Changes to a minibinder against the bacterial RQC P-site tRNA stabilizing factor

An arginine on a helix marked this site on the bacterial RQC P-site tRNA stabilizing factor, alongside other basic side chains and a nonpolar patch running into an alanine-rich loop.

Target sequence: MRLDLFLKISRLVKRRAVARTLCDAGKVLVNGQSARPARAVRPGDRLTLQFPSRSIELEVLAIPAAARKPGAGEEPYRITQEKQISGESDL

Starting minibinder, 86 residues: PSAKEVVEDIIKNKKKVLAGSPDEQFYVNQLELGLEEKDVNILKDAKENIMYSLKDEAKTKKDKKIAKKVKKLFKKLIKKVKKMNQ

All structures and outcomes here were computed, and experiments might show something different.

That arginine was the target's Arg16. Together with Arg2, Lys8 and Arg20, it faced the binder's third helix. The binder's second helix laid Phe26 across the target's Met1, Leu5, Ile9 and Ala65 to Ala67. Each variant was made from, and compared with, the best binder so far, called the parent.

1. Changing glutamate 36 to lysine left the ranking about the same. Neither side chain made lasting contact with the target from this spot on the second helix, which may explain why a charge reversal mattered so little. The starting design remained the parent.

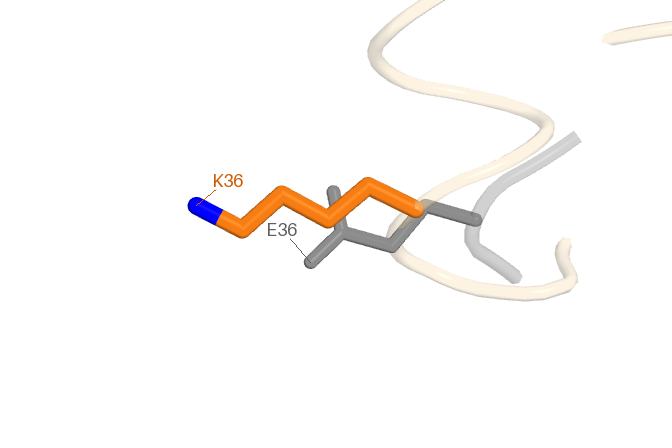
Glutamate 36 to lysine, with the old side chain gray and the new one orange; target residues, blue in close-ups, were too distant to draw here. These views use one predicted model apiece and draw its polar contacts as dashes; the description keeps to bonds found in a majority of the models.

2. Glutamate 37 to alanine ranked lower and was dropped. Neither residue engaged the target consistently from the second helix, so the contacts did not explain the loss.

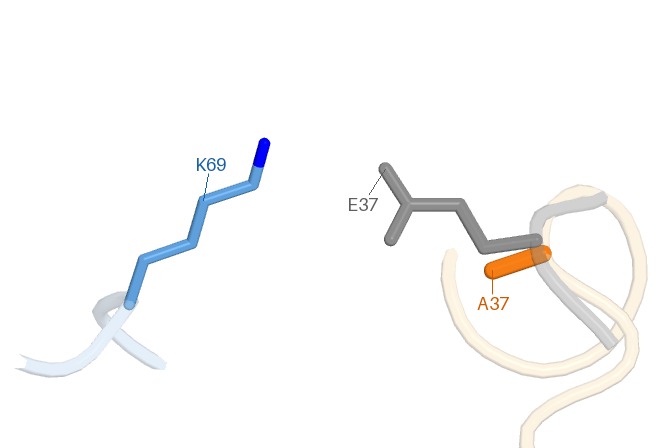
Glutamate 37 to alanine, with the target's Lys69.

3. With glutamate 37 to phenylalanine, the predicted effect was strongly negative. The binder could no longer be placed reliably, leaving no new contacts to interpret, and the parent stayed.

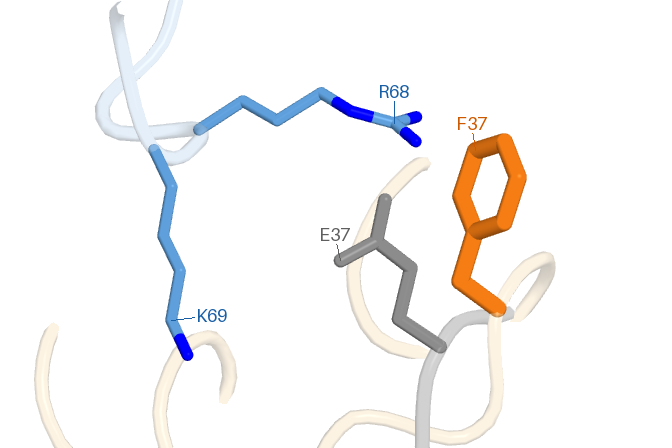
Glutamate 37 to phenylalanine, with the target's Arg68 and Lys69.

4. Glutamate 37 to tyrosine was predicted to be very damaging, again with an uncertain pose. Small and aromatic replacements had all removed a negative charge, so a longer-range attraction to the target's nearby Lys69 may have mattered. The glutamate was kept.

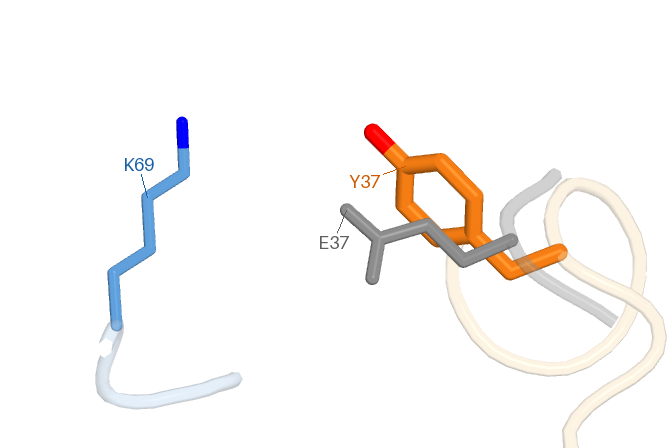
Glutamate 37 to tyrosine, with the target's Lys69.

5. The variant with serine 53 to aspartate was predicted to bind far more tightly. On the third helix, the serine had hydrogen-bonded to the target's Arg16, whereas the aspartate formed salt bridges with both Arg2 and Arg16. A short carboxylate probably suited these neighbouring positive charges better than a neutral hydroxyl. The binder's Pro22, Phe26 and Tyr27 also gained contacts with the target's Met1, Pro64 and Arg16, respectively. This became the parent.

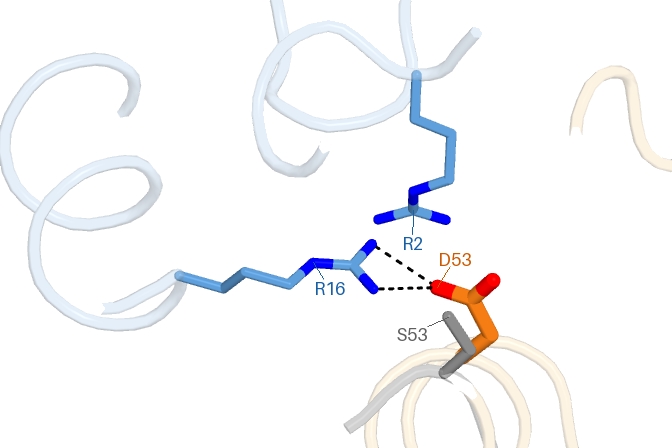
Serine 53 to aspartate, with the target's Arg2 and Arg16.

6. Phenylalanine 26 to isoleucine made the design much less likely to bind, by the model. The ring had covered the target's Met1, Leu5, Ile9 and Pro64 to Ala66, and without it no dependable pose emerged. Isoleucine, though also hydrophobic, presumably lacked the breadth to span that patch. Phe26 stayed.

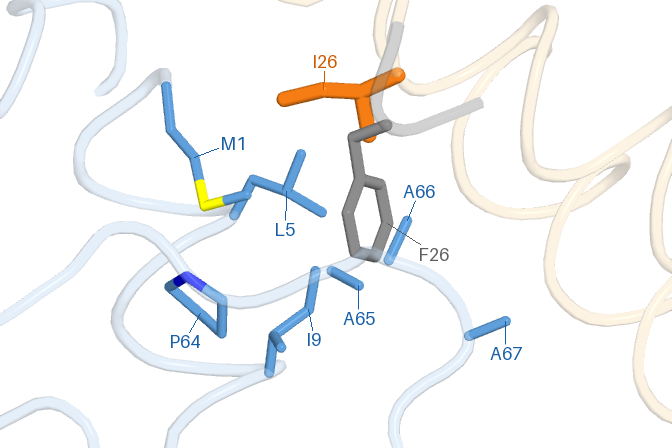
Phenylalanine 26 to isoleucine, with the target's Met1, Leu5, Ile9 and Pro64 to Ala67.

7. Asparagine 49 to aspartate, glutamate 57 to valine and valine 70 to alanine together ranked lower and were discarded. On the third helix, Asp49 turned a hydrogen bond to the target's Lys8 into salt bridges with Lys8 and Arg16, although the binder's Asp45 lost its own bridge to Lys8. Val57 gave up a bridge to the target's Arg2, and position 70 lay outside the interface. Losing the Arg2 pairing was a plausible cost, but no variant isolated it.

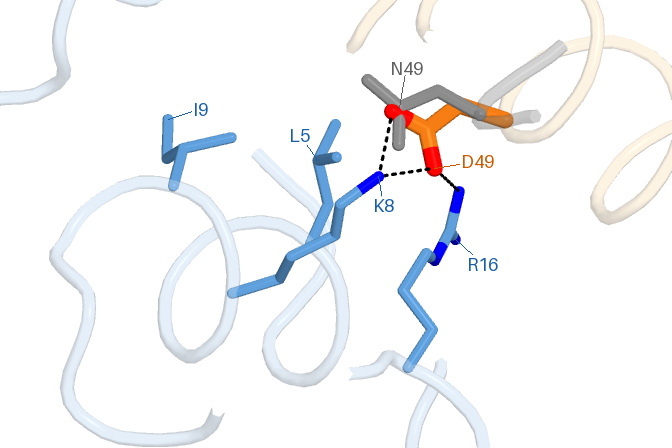
Asparagine 49 to aspartate, with the target's Leu5, Lys8, Ile9 and Arg16.

8. Combining asparagine 49 to aspartate, lysine 71 to aspartate and phenylalanine 74 to leucine was predicted to be tolerated, with no clear gain. Asp49 again bridged the target's Lys8 and Arg16, while the binder's Phe26 lost touch with the target's Pro64. The other changes, on the fourth helix and outside the interface, might have offset a benefit. The parent stood.

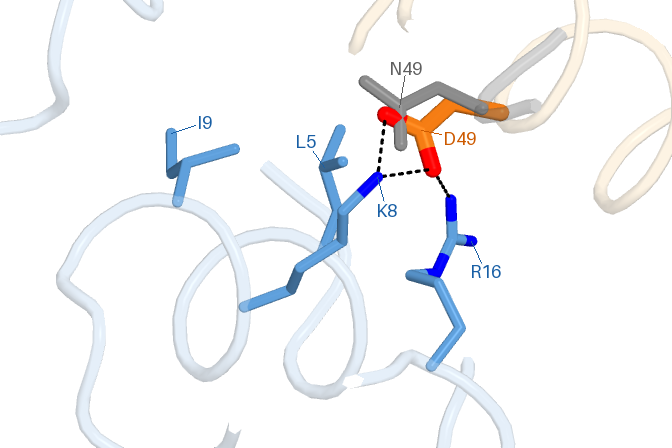
Asparagine 49 to aspartate, shown with the target's Leu5, Lys8, Ile9 and Arg16.

9. For proline 22 to glutamate, glycine 34 to alanine and tyrosine 52 to glutamate, the predicted effect was strongly negative. Loop residue 22 traded nonpolar contact with the target's Met1 for a hydrogen bond to its backbone. On the third helix, Glu52 still lay against the target's Arg16 but lacked the tyrosine's hydrogen bond to Asp4, an acid that might repel it. Position 34 made no lasting contact. The blame could not be divided, and none was kept.

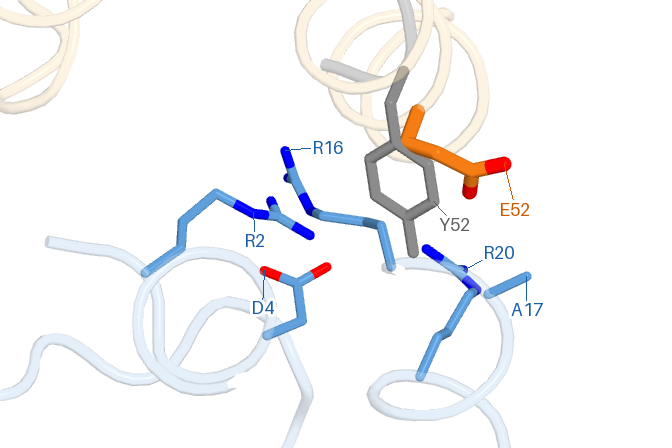
Tyrosine 52 to glutamate, with target residues including Asp4, Arg16 and Arg20.

10. Aspartate 23 to glutamine, tyrosine 27 to glutamate and aspartate 56 to leucine ranked far lower as a set. In the parent, Asp23 had hydrogen-bonded to the backbone of the target's Arg2, Tyr27 had met the target's Leu5 and Arg16, and Asp56 had bridged its Arg2 and Arg20. Disturbing a loop and both contact helices at once probably removed too much, and the pose became unreliable. The parent was retained.

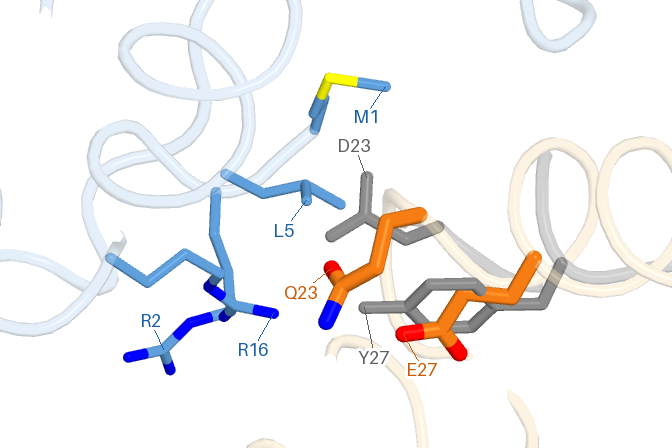
Aspartate 23 to glutamine and tyrosine 27 to glutamate, with the target's Met1, Arg2, Leu5 and Arg16.

11. A variant carrying leucine 33 to phenylalanine, aspartate 39 to serine and tyrosine 52 to phenylalanine was predicted to bind much more weakly and was set aside. On the second helix, residue 33 lost contact with the target's Arg68, and Gln30 with its Ala67. Phe52 lay against the target's Arg16, Ala17 and Arg20 but had no hydroxyl for Asp4. Loop position 39 stayed out of the interface. No single cause could be assigned.

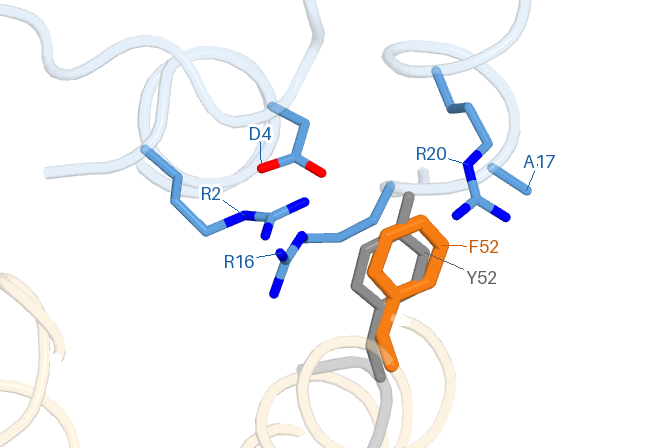
Tyrosine 52 to phenylalanine, with the target's Arg2, Asp4, Arg16, Ala17 and Arg20.

12. Asparagine 29 to glutamate, tyrosine 52 to phenylalanine and methionine 84 to glutamate ranked about level with the parent, which stayed. On the second helix, Glu29 lost the hydrogen bond to the target's Ala65 backbone and only grazed Ala66. Phe52 rested on the target's Arg16 and Arg20, and position 84 was outside the interface. The tyrosine hydroxyl thus seemed dispensable here, casting suspicion on the other changes in variant 11.

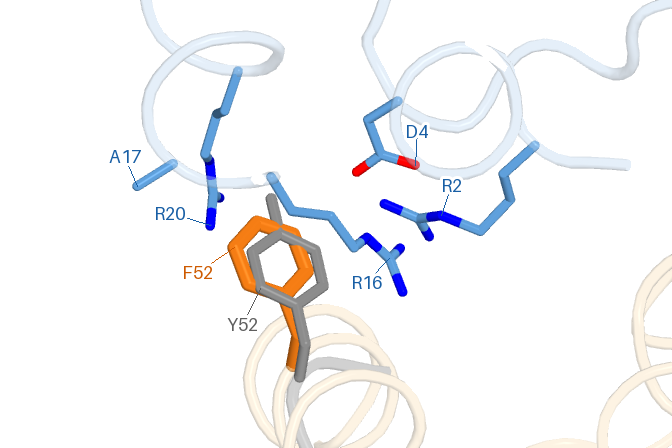
Tyrosine 52 to phenylalanine, with target residues including Asp4, Arg16 and Arg20.

13. Together, leucine 33 to arginine, asparagine 49 to tyrosine and tyrosine 52 to glutamate were predicted to be very damaging. Arg33 hydrogen-bonded to the target's Ala67 backbone but brought positive charge close to its Lys69. Tyr49 spread over the target's Leu5, Lys8 and Ile9, and Glu52 bridged its Arg16 and Arg20. However, the binder's Tyr27 and Asp45 lost their bonds to Arg16 and Lys8, and its Asp56 sat near the target's Asp4. Repulsion and lost bonds may have outweighed the new contacts, and the set was dropped.

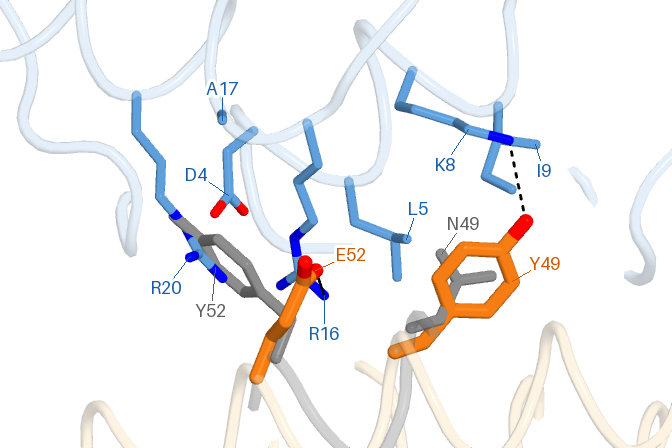
Asparagine 49 to tyrosine and tyrosine 52 to glutamate, with target residues including Leu5, Lys8, Arg16 and Arg20.

14. With phenylalanine 26 to isoleucine, glutamine 30 to methionine and glutamate 57 to glutamine, the design was far less likely to bind, by the model. Gln30 had touched the target's Ala67 and Glu57 had paired with its Arg2, but the new pose was too uncertain to read. Ile26 alone had caused a large loss in variant 6, so it could have been sufficient here. The parent remained.

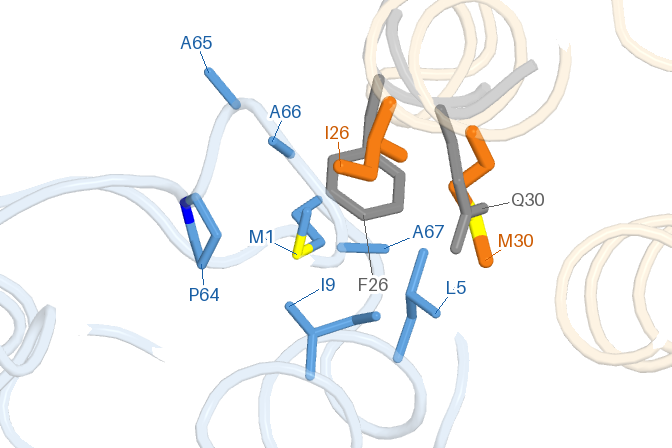
Phenylalanine 26 to isoleucine and glutamine 30 to methionine, with the target's Met1, Leu5, Ile9 and Pro64 to Ala67.

15. Glutamate 36 to lysine, asparagine 49 to aspartate and isoleucine 66 to threonine were jointly predicted to be advantageous, and all passed into the new parent. Asp49 bridged the target's Lys8 and Arg16, and the binder's Gln30 gained contact with the target's Ala66 and a hydrogen bond to its Ala67 backbone. The binder's Phe26 and Asp45 let go of the target's Pro64 and Lys8. Of the changed residues only Asp49 touched the target, but it had also appeared in a lower-ranked variant and a level one, so the credit belonged to the combination.

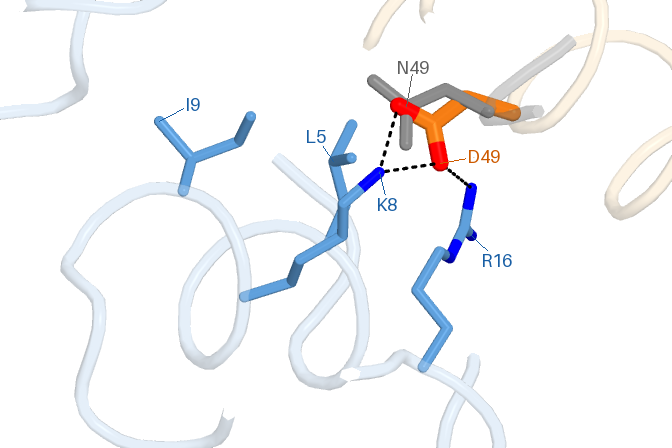
Asparagine 49 to aspartate, beside the target's Leu5, Lys8, Ile9 and Arg16.

16. Lysine 76 to glutamate had an essentially neutral predicted effect and was not kept. Neither residue engaged the target from the fourth helix, suggesting that extra negative charge did little without a partner.

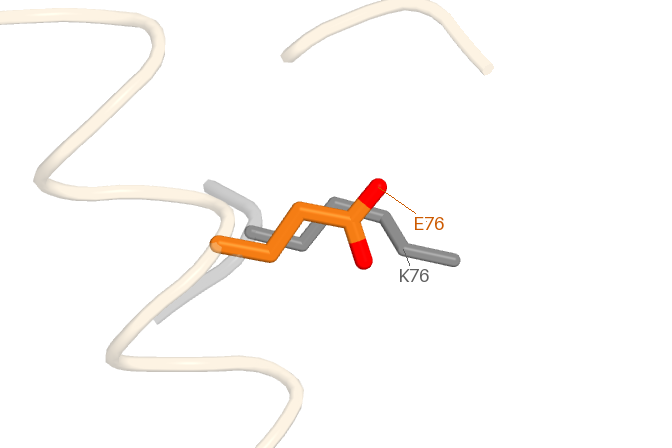
Lysine 76 to glutamate, with no target residue near enough to draw.

17. Leucine 33 to valine was predicted to be tolerated, without displacing the parent. In this background neither side chain held a contact with the target. The binder's Gln30 lost its contact with the target's Ala66 and its hydrogen bond to Ala67, which suggested that these contributed little.

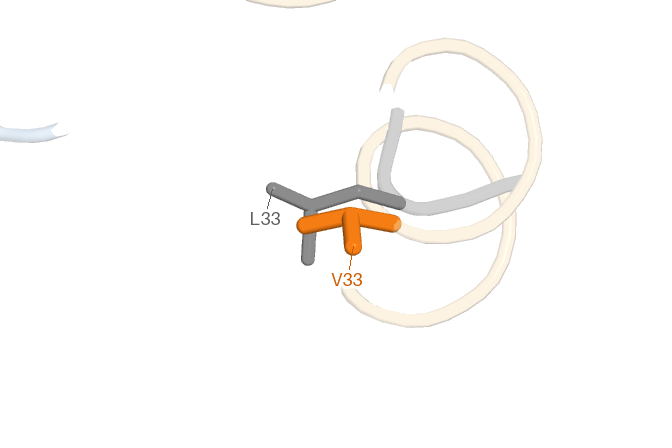
Leucine 33 to valine, with no target residue close enough to show.

18. Tyrosine 27 to tryptophan gave a variant predicted to bind more weakly. The larger ring still touched the target's Leu5 but lost the hydrogen bond to Arg16, and the binder's Asp49 lost its backbone hydrogen bond with that arginine too. Tyrosine, which was retained, seemed better shaped to serve both a nonpolar and a polar partner.

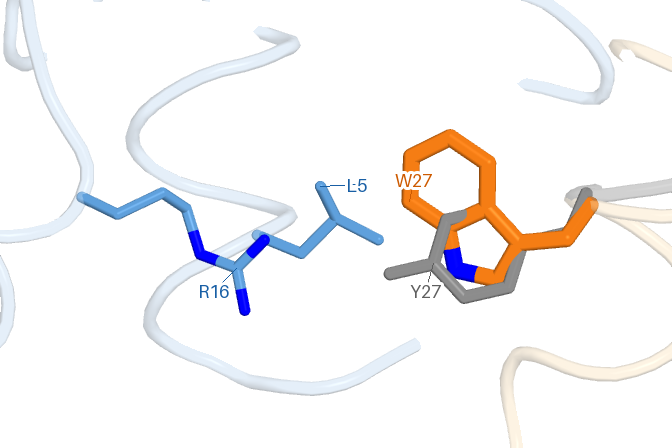
Tyrosine 27 to tryptophan, with the target's Leu5 and Arg16.

The best design overall was variant 15, which ranked far higher than the start and had a confidently predicted interface. It carried glutamate 36 to lysine, asparagine 49 to aspartate, serine 53 to aspartate and isoleucine 66 to threonine.

Final sequence: PSAKEVVEDIIKNKKKVLAGSPDEQFYVNQLELGLKEKDVNILKDAKEDIMYDLKDEAKTKKDKKTAKKVKKLFKKLIKKVKKMNQ

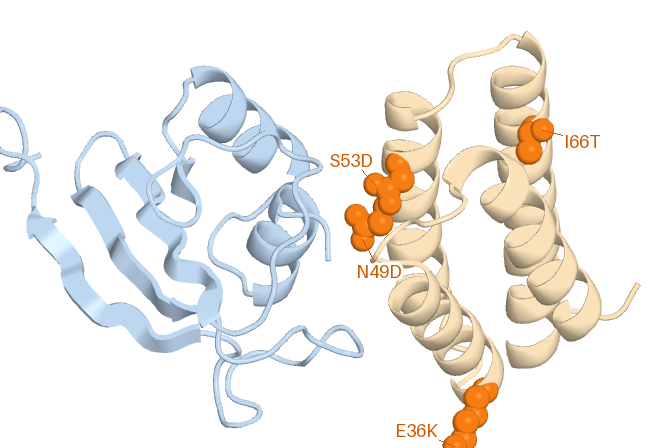
The final complex, with the target pale blue, the binder pale orange and the side chains that differ from the start as orange spheres.

The predictions favored an acidic third helix facing the target's basic residues. The clearest gain came from the binder's Asp53, paired with the target's Arg2 and Arg16. Around it, the binder's Glu48 and Asp49 met the target's Lys8, Asp56 bridged its Arg2 and Arg20, and Glu57 also reached Arg2. The predictions likewise favored aromatic side chains on the binder: phenylalanine at 26 across the nonpolar patch, tyrosine at 27 against the target's Leu5 and Arg16, and probably a ring at 52 along Arg16.

They argued against isoleucine at binder position 26, tryptophan at 27 and removal of Glu37, even though it had no lasting partner. Less certainly, since these came only in combinations, they disfavored glutamate at 52, positive charge beside the target's Lys69 and loss of the acids that paired with its Arg2.